Scientist: What surface does this antibody Fv cover on our target, a MerR-like HTH DNA binding protein?

Colleague: It covers parts of several helices and the neighbouring loops, where hydrophobic side chains mix with polar and positively charged ones. All structures and binding effects here are model predictions, so experiments might show something different.

Scientist: The target sequence is: MKQTTLPAEDDTFIRPAEAAKLVGVNVRTLARWEDSGRLTAHRTAGGKRRYRRGDIIALITAQPA

The starting antibody is: VH: QVQLVQSGAEVKKPGSSVKVSCKASGGSINDFYISWVRQAPGQGLEWMGWINPLISLANYAQKFQGRVIITADESSNTAYMELNSLKSEDTAVYYCAKRPNYDDEGFGDDSHGALDIWGQGTMVTVSS VL: DIVLTQTPLSLPVSLGDQASISCRSSQSLLDDLGDTFFHWYLQKPGQSPKLLIYKVSNRASGVPDRFSGSGSGTDFTLKISRVEAEDLGVYFCSQGLSMVSLTFGAGTKLELK

Numbering runs sequentially along each chain, rather than by an antibody scheme. How does heavy N30S + light L33D fare?

Colleague: It is a poorer predicted binder than the start, which remains the working design. The mutations shorten a polar side chain in CDR-H1 and replace a hydrophobic one with an acid in CDR-L1. Neither design is placed reliably on the target, so contacts cannot explain the result.

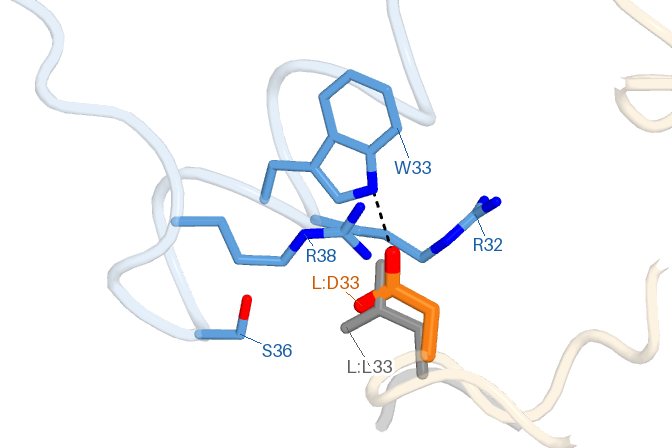
Light L33D near target Arg32, Trp33, Ser36 and Arg38, with the old side chain gray, the new one orange and target residues blue. Only one of the repeated predictions is pictured each time, with dashes for its possible hydrogen bonds; the description keeps to bonds found in a majority of the models.

Scientist: What about heavy Y33W?

Colleague: Predicted affinity is about the same, so tyrosine stays. The larger CDR-H1 ring rests against target Val23 and Ile60, a reasonable hydrophobic match that brings no clear gain.

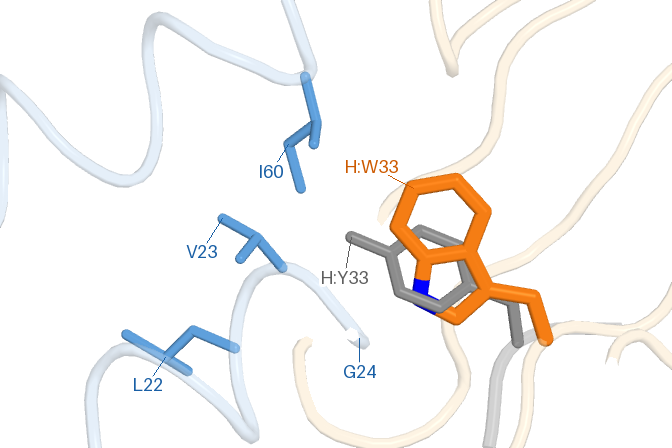
Heavy Y33W with target Leu22, Val23, Gly24 and Ile60.

Scientist: And heavy N30P+Y33R?

Colleague: This mutant comes out level in the prediction and is not kept. Heavy Arg33 hydrogen-bonds to the backbone of target Val23, while heavy Pro30 finds no lasting partner on the target.

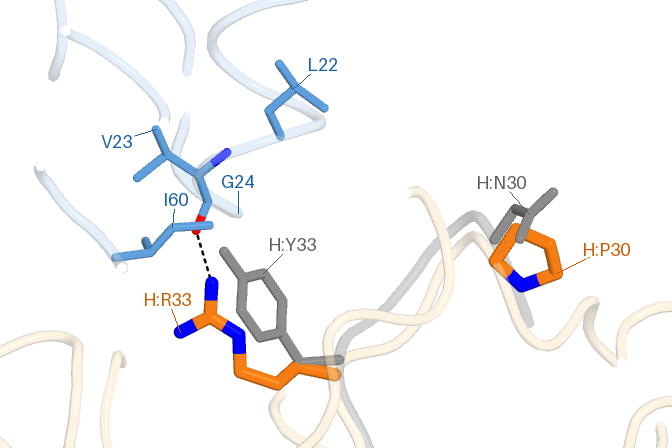
Heavy N30P+Y33R with target Leu22, Val23, Gly24 and Ile60.

Scientist: What does light L33Y do?

Colleague: Predicted affinity is lower than for the start. Tyrosine is bulkier and more polar than leucine, but without a dependable pose for either design, the cause stays open.

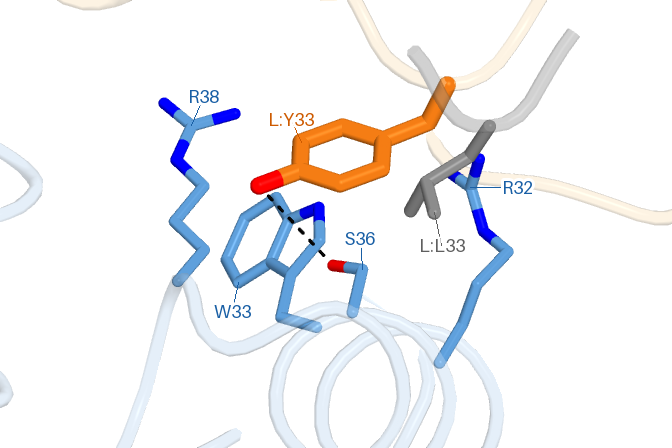
Light L33Y beside target Arg32, Trp33, Ser36 and Arg38.

Scientist: How about heavy Y33R+L54G+Y102G?

Colleague: It comes out behind in the prediction. The glycines strip side chains from CDR-H2 and CDR-H3 and may loosen those loops, though the placement is too uncertain to confirm that.

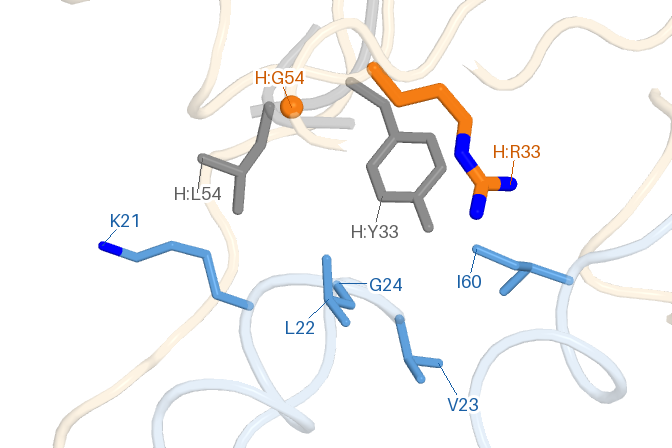
Heavy Y33R+L54G with target Lys21, Leu22, Val23 and Ile60.

Scientist: And heavy L57V+D110E?

Colleague: The modelled interaction gets weaker. Both mutations are conservative, shortening a hydrophobic side chain in CDR-H2 and lengthening an acid in CDR-H3. There are no trustworthy contacts to say which matters.

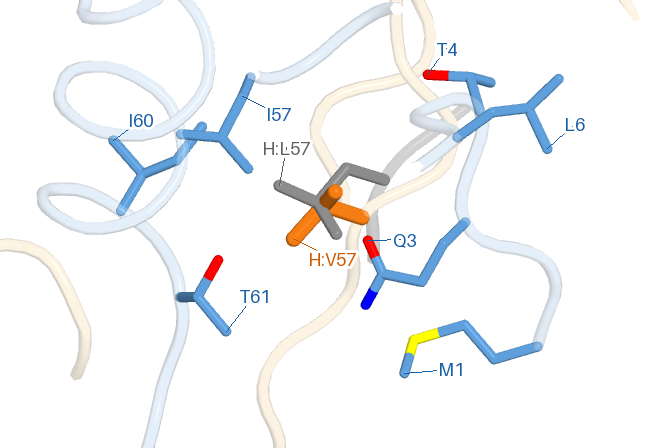
Heavy L57V near target Thr4, Leu6, Ile60 and Thr61.

Scientist: What happens with heavy N30D+Y33W+L57R?

Colleague: It is a poorer predicted binder, with no settled pose. Since heavy Y33W alone is neutral, the new charges may be responsible, separately or in combination with it.

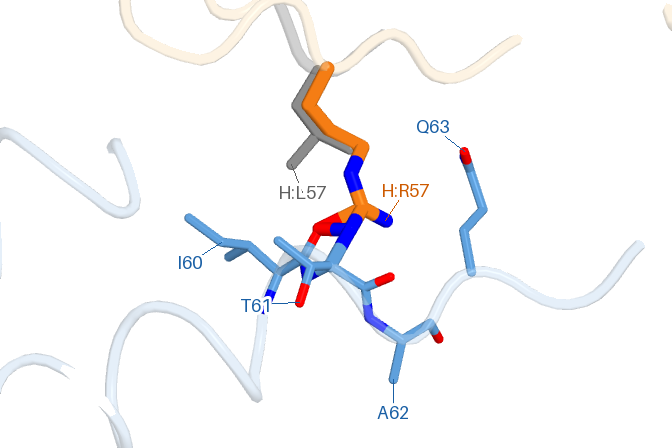
Heavy L57R near target Ile60, Thr61, Ala62 and Gln63, with the old binder laid onto the new pose.

Scientist: And light D32L?

Colleague: It falls behind the start in the prediction. CDR-L1 loses an acid that could suit the target's basic residues, but that is only an inference, since neither pose is reliable.

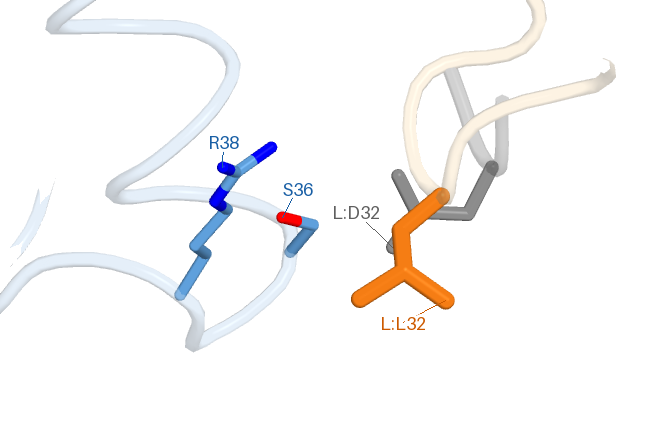
Light D32L with target Ser36 and Arg38.

Scientist: What about heavy N59W+D110N?

Colleague: The modelled interface improves, and this becomes the working design. The antibody now has a defined pose, with heavy Trp59 in CDR-H2 against target Thr61 and heavy Asn110 in CDR-H3 against target Thr29. A broad ring can cover threonine's methyl group, and an amide is easier to bury than an acid. Either could help, but their effects are not separated.

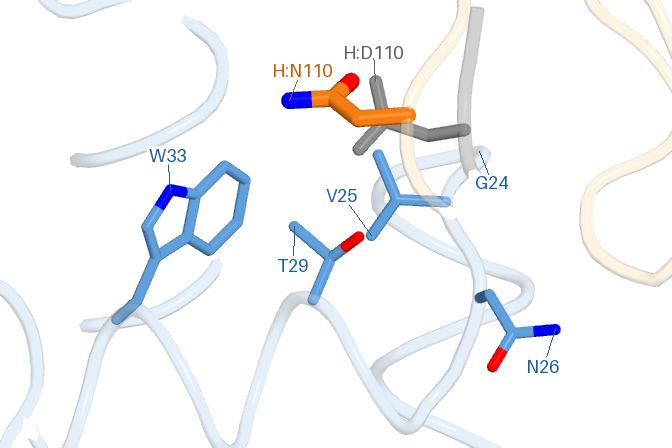
Heavy D110N among target Val25, Asn26, Thr29 and Trp33.

Scientist: From there, how does heavy L54R+L57D+A58T do?

Colleague: Predicted affinity is far lower. In the working design, heavy Leu54 lies against target Lys21, heavy Leu57 meets target Thr4, and heavy Ala58 grazes target Gln3 and Thr4. The mutant loses its defined pose. Charges probably suit this CDR-H2 patch poorly, especially an arginine near a lysine, though no single mutation can be blamed.

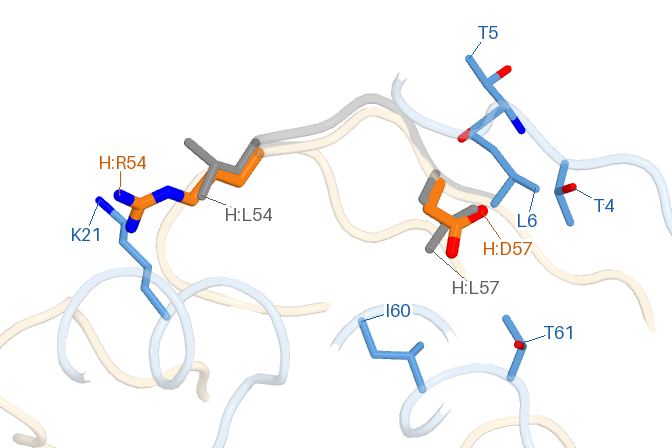
Heavy L54R+L57D near target Thr4, Lys21 and Thr61, with the mutant laid onto the earlier design's pose.

Scientist: And heavy D109L?

Colleague: The modelled interface deteriorates. Heavy Asp109 in CDR-H3 forms salt bridges with target Arg28 and Arg32, and with leucine the placement becomes uncertain. Leucine cannot pair with those charges, which suggests that the acid helps anchor the loop.

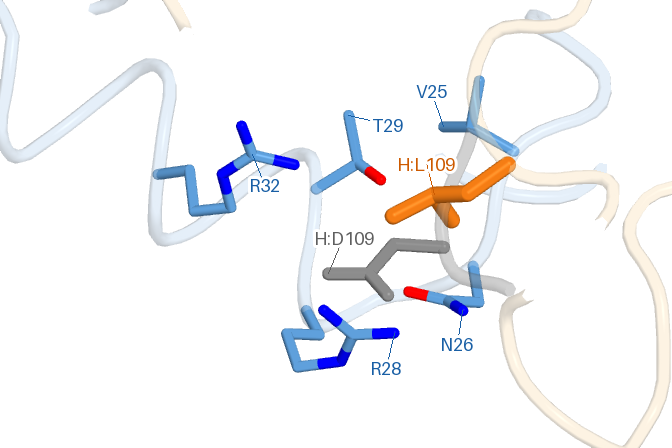
Heavy D109L with target Arg28, Thr29 and Arg32.

Scientist: What does light V100N do?

Colleague: It comes out ahead in the prediction and is carried forward. Light Val100 in CDR-L3 sits against target Thr61 and Gln63. Asparagine instead hydrogen-bonds to the backbone of target Ile60 and Ala62 and touches target Pro64. Its amide seems to suit the backbone exposed where a helix ends.

Elsewhere, heavy Tyr33 gains contact with target Leu22, heavy Trp59 reaches target Gln63, and light Asp32 hydrogen-bonds to target Ser36. Heavy Gln65 lets go of target Lys2.

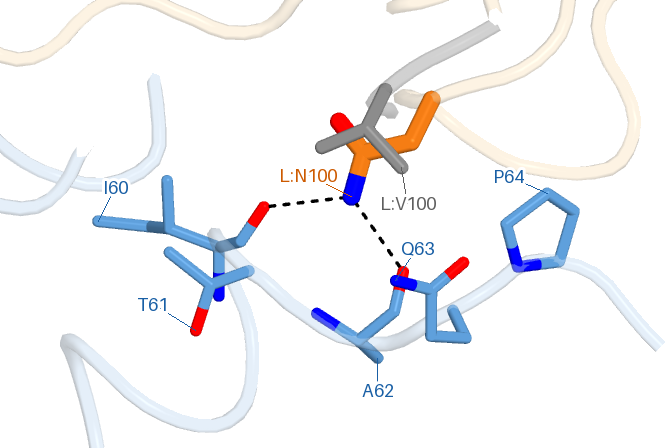
Light V100N beside target Ile60 through Pro64.

Scientist: How about heavy N52L?

Colleague: The modelled interaction gets stronger, so the working design takes this mutation. Heavy Asn52 in CDR-H2 hydrogen-bonds to the backbone of target Leu22, whereas leucine nestles against that residue. Hydrogen bonds from the backbones of heavy Tyr102 and Gly108 to target Asn26 also disappear, as does contact between light Met99 and target Val23. Hydrophobic contact between the leucines apparently outweighs those losses.

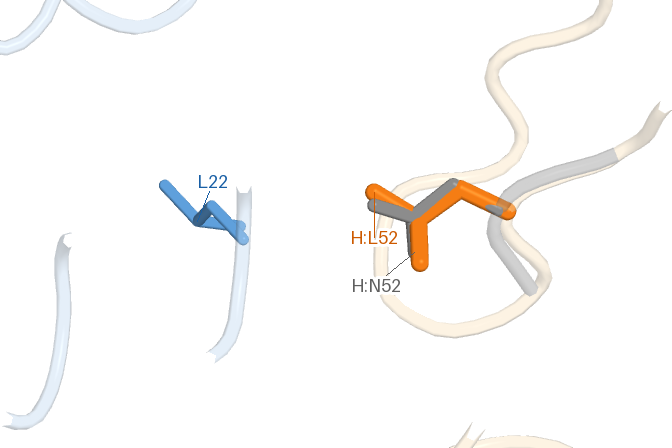
Heavy N52L with target Leu22.

Scientist: And heavy N30S by itself?

Colleague: Predicted affinity hardly moves, and asparagine stays. Either side chain only brushes target Lys21, so the position seems peripheral. Heavy Tyr102 loses contact with target Ala20 at no evident cost.

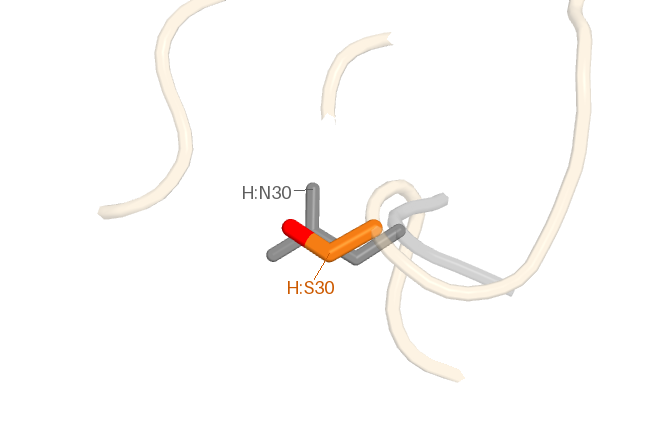
Heavy N30S, with no target residue close enough to be drawn.

Scientist: What about heavy L54F+Y102H + light L33Y?

Colleague: That is a far poorer predicted binder. Beforehand, heavy Leu54 touches target Lys21, and heavy Tyr102 spreads across target Ala20, Lys21, Gly24, Val25 and Asn26. Light Leu33 lies against target Arg32 and Trp33, with its backbone hydrogen-bonded to that arginine. Afterwards, no reliable pose remains. Reshaping these side chains together probably spoils the fit, but their shares are unknown.

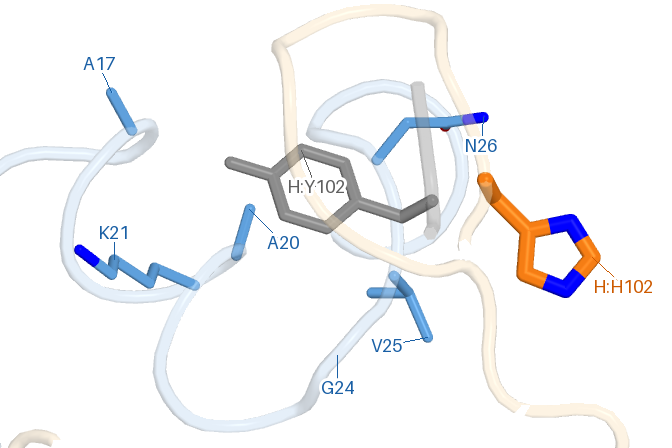
Heavy Y102H among target Ala20, Lys21, Gly24, Val25 and Asn26.

Scientist: And heavy G106E+A114L + light F38L?

Colleague: Predicted affinity is higher, and all three mutations join the working design. None of these CDR-H3 and CDR-L1 positions touches the target consistently, before or after. However, heavy Tyr102 regains its backbone-to-backbone hydrogen bond with target Asn26, the backbone of heavy Asn110 bonds to target Thr29, and heavy His112 meets target Val25. The benefit may come indirectly through the shape of CDR-H3, and it cannot be assigned to one mutation.

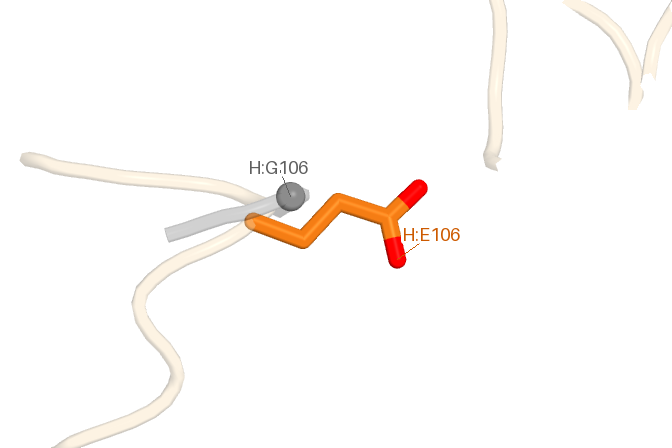
Heavy G106E, with no target residue near enough to show.

Scientist: How does heavy W50L + light L33Y fare?

Colleague: The modelled interface deteriorates sharply. Heavy Trp50 in CDR-H2 leans on target Ile60, a contact leucine fails to hold. Light Tyr33 still touches target Arg32 and adds packing and a hydrogen bond with target Ser36, but loses the backbone bond to that arginine and the contact with target Trp33.

Other contacts shift too. Heavy Trp59 moves from target Thr61 and Gln63 to target Ile60, heavy Leu54 replaces heavy Tyr33 in packing against target Leu22, and light Met99 meets target Trp33. The new contacts apparently do not compensate. Light L33Y alone is unfavourable in the starting design, so heavy W50L need not account for the whole drop.

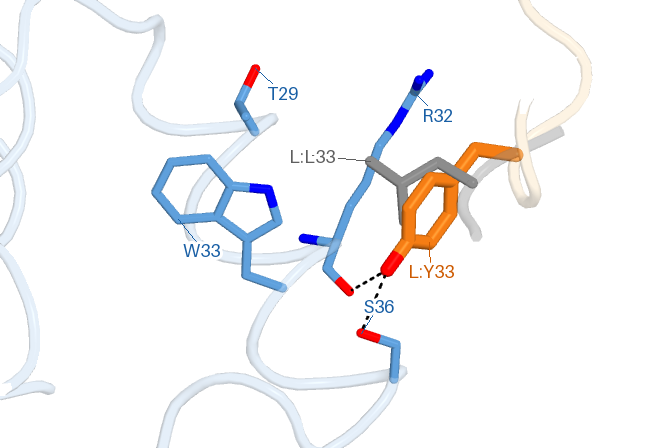
Light L33Y with target Thr29, Arg32, Trp33 and Ser36.

Scientist: What about heavy S56D?

Colleague: The modelled interaction is essentially unchanged, so serine stays. Heavy Ser56 in CDR-H2 has no persistent target contact, and aspartate only skims target Thr4, probably too lightly to matter.

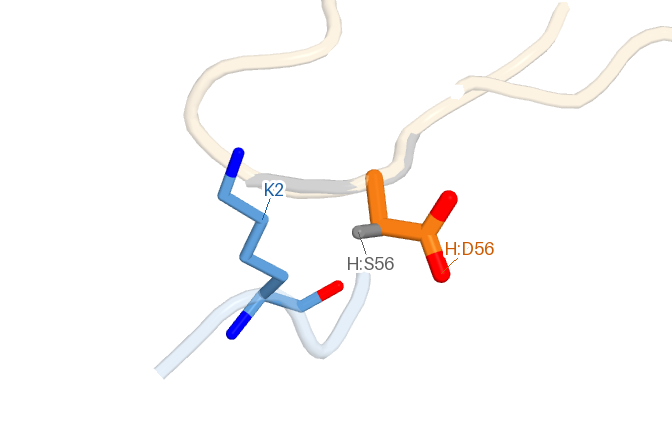
Heavy S56D with target Lys2.

Scientist: Which design is best overall?

Colleague: The one carrying heavy N52L+N59W+G106E+D110N+A114L and light F38L+V100N. It is a far better predicted binder than the start, and its interface is modelled with confidence.

Its sequence is: VH: QVQLVQSGAEVKKPGSSVKVSCKASGGSINDFYISWVRQAPGQGLEWMGWILPLISLAWYAQKFQGRVIITADESSNTAYMELNSLKSEDTAVYYCAKRPNYDDEEFGDNSHGLLDIWGQGTMVTVSS VL: DIVLTQTPLSLPVSLGDQASISCRSSQSLLDDLGDTFLHWYLQKPGQSPKLLIYKVSNRASGVPDRFSGSGSGTDFTLKISRVEAEDLGVYFCSQGLSMNSLTFGAGTKLELK

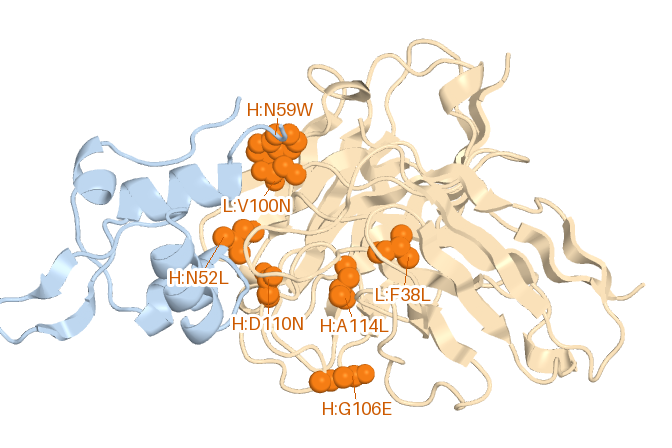
The whole final complex, with the target pale blue, the binder pale orange and side chains that differ from the start as orange spheres.

Scientist: So what does this target want from a binder?

Colleague: The predictions favour hydrophobic and aromatic side chains over target Lys21 through Val25, supplied by heavy Tyr33, Leu52, Leu54, Ile55 and Tyr102. Heavy Tyr33, Arg99 and Tyr102 add hydrogen bonds to the target backbone. Around target Ile60 through Pro64, they favour the large rings of heavy Trp50 and Trp59, though each is changed only alongside other mutations, and an amide at light 100 to bond with the backbone. Light Asn100 and heavy Leu52 have the clearest support, since each helps as a single mutation.

Acids suit the basic patches. In the final model, heavy Asp109 pairs with target Arg32, light Asp32 with target Arg38, and heavy Asp31 with target Lys21. Neutral heavy Asn110 sits at target Thr29, and light Leu33 covers target Arg32 and Trp33. Residues that do not touch the target may also help by positioning CDR-H3.

The predictions argue against leucine in place of heavy Asp109 or light Asp32, and against tyrosine at light 33. With less certainty, because the mutations come in groups, they also discourage charges at heavy 54 and 57 and smaller side chains at heavy 50 and 102.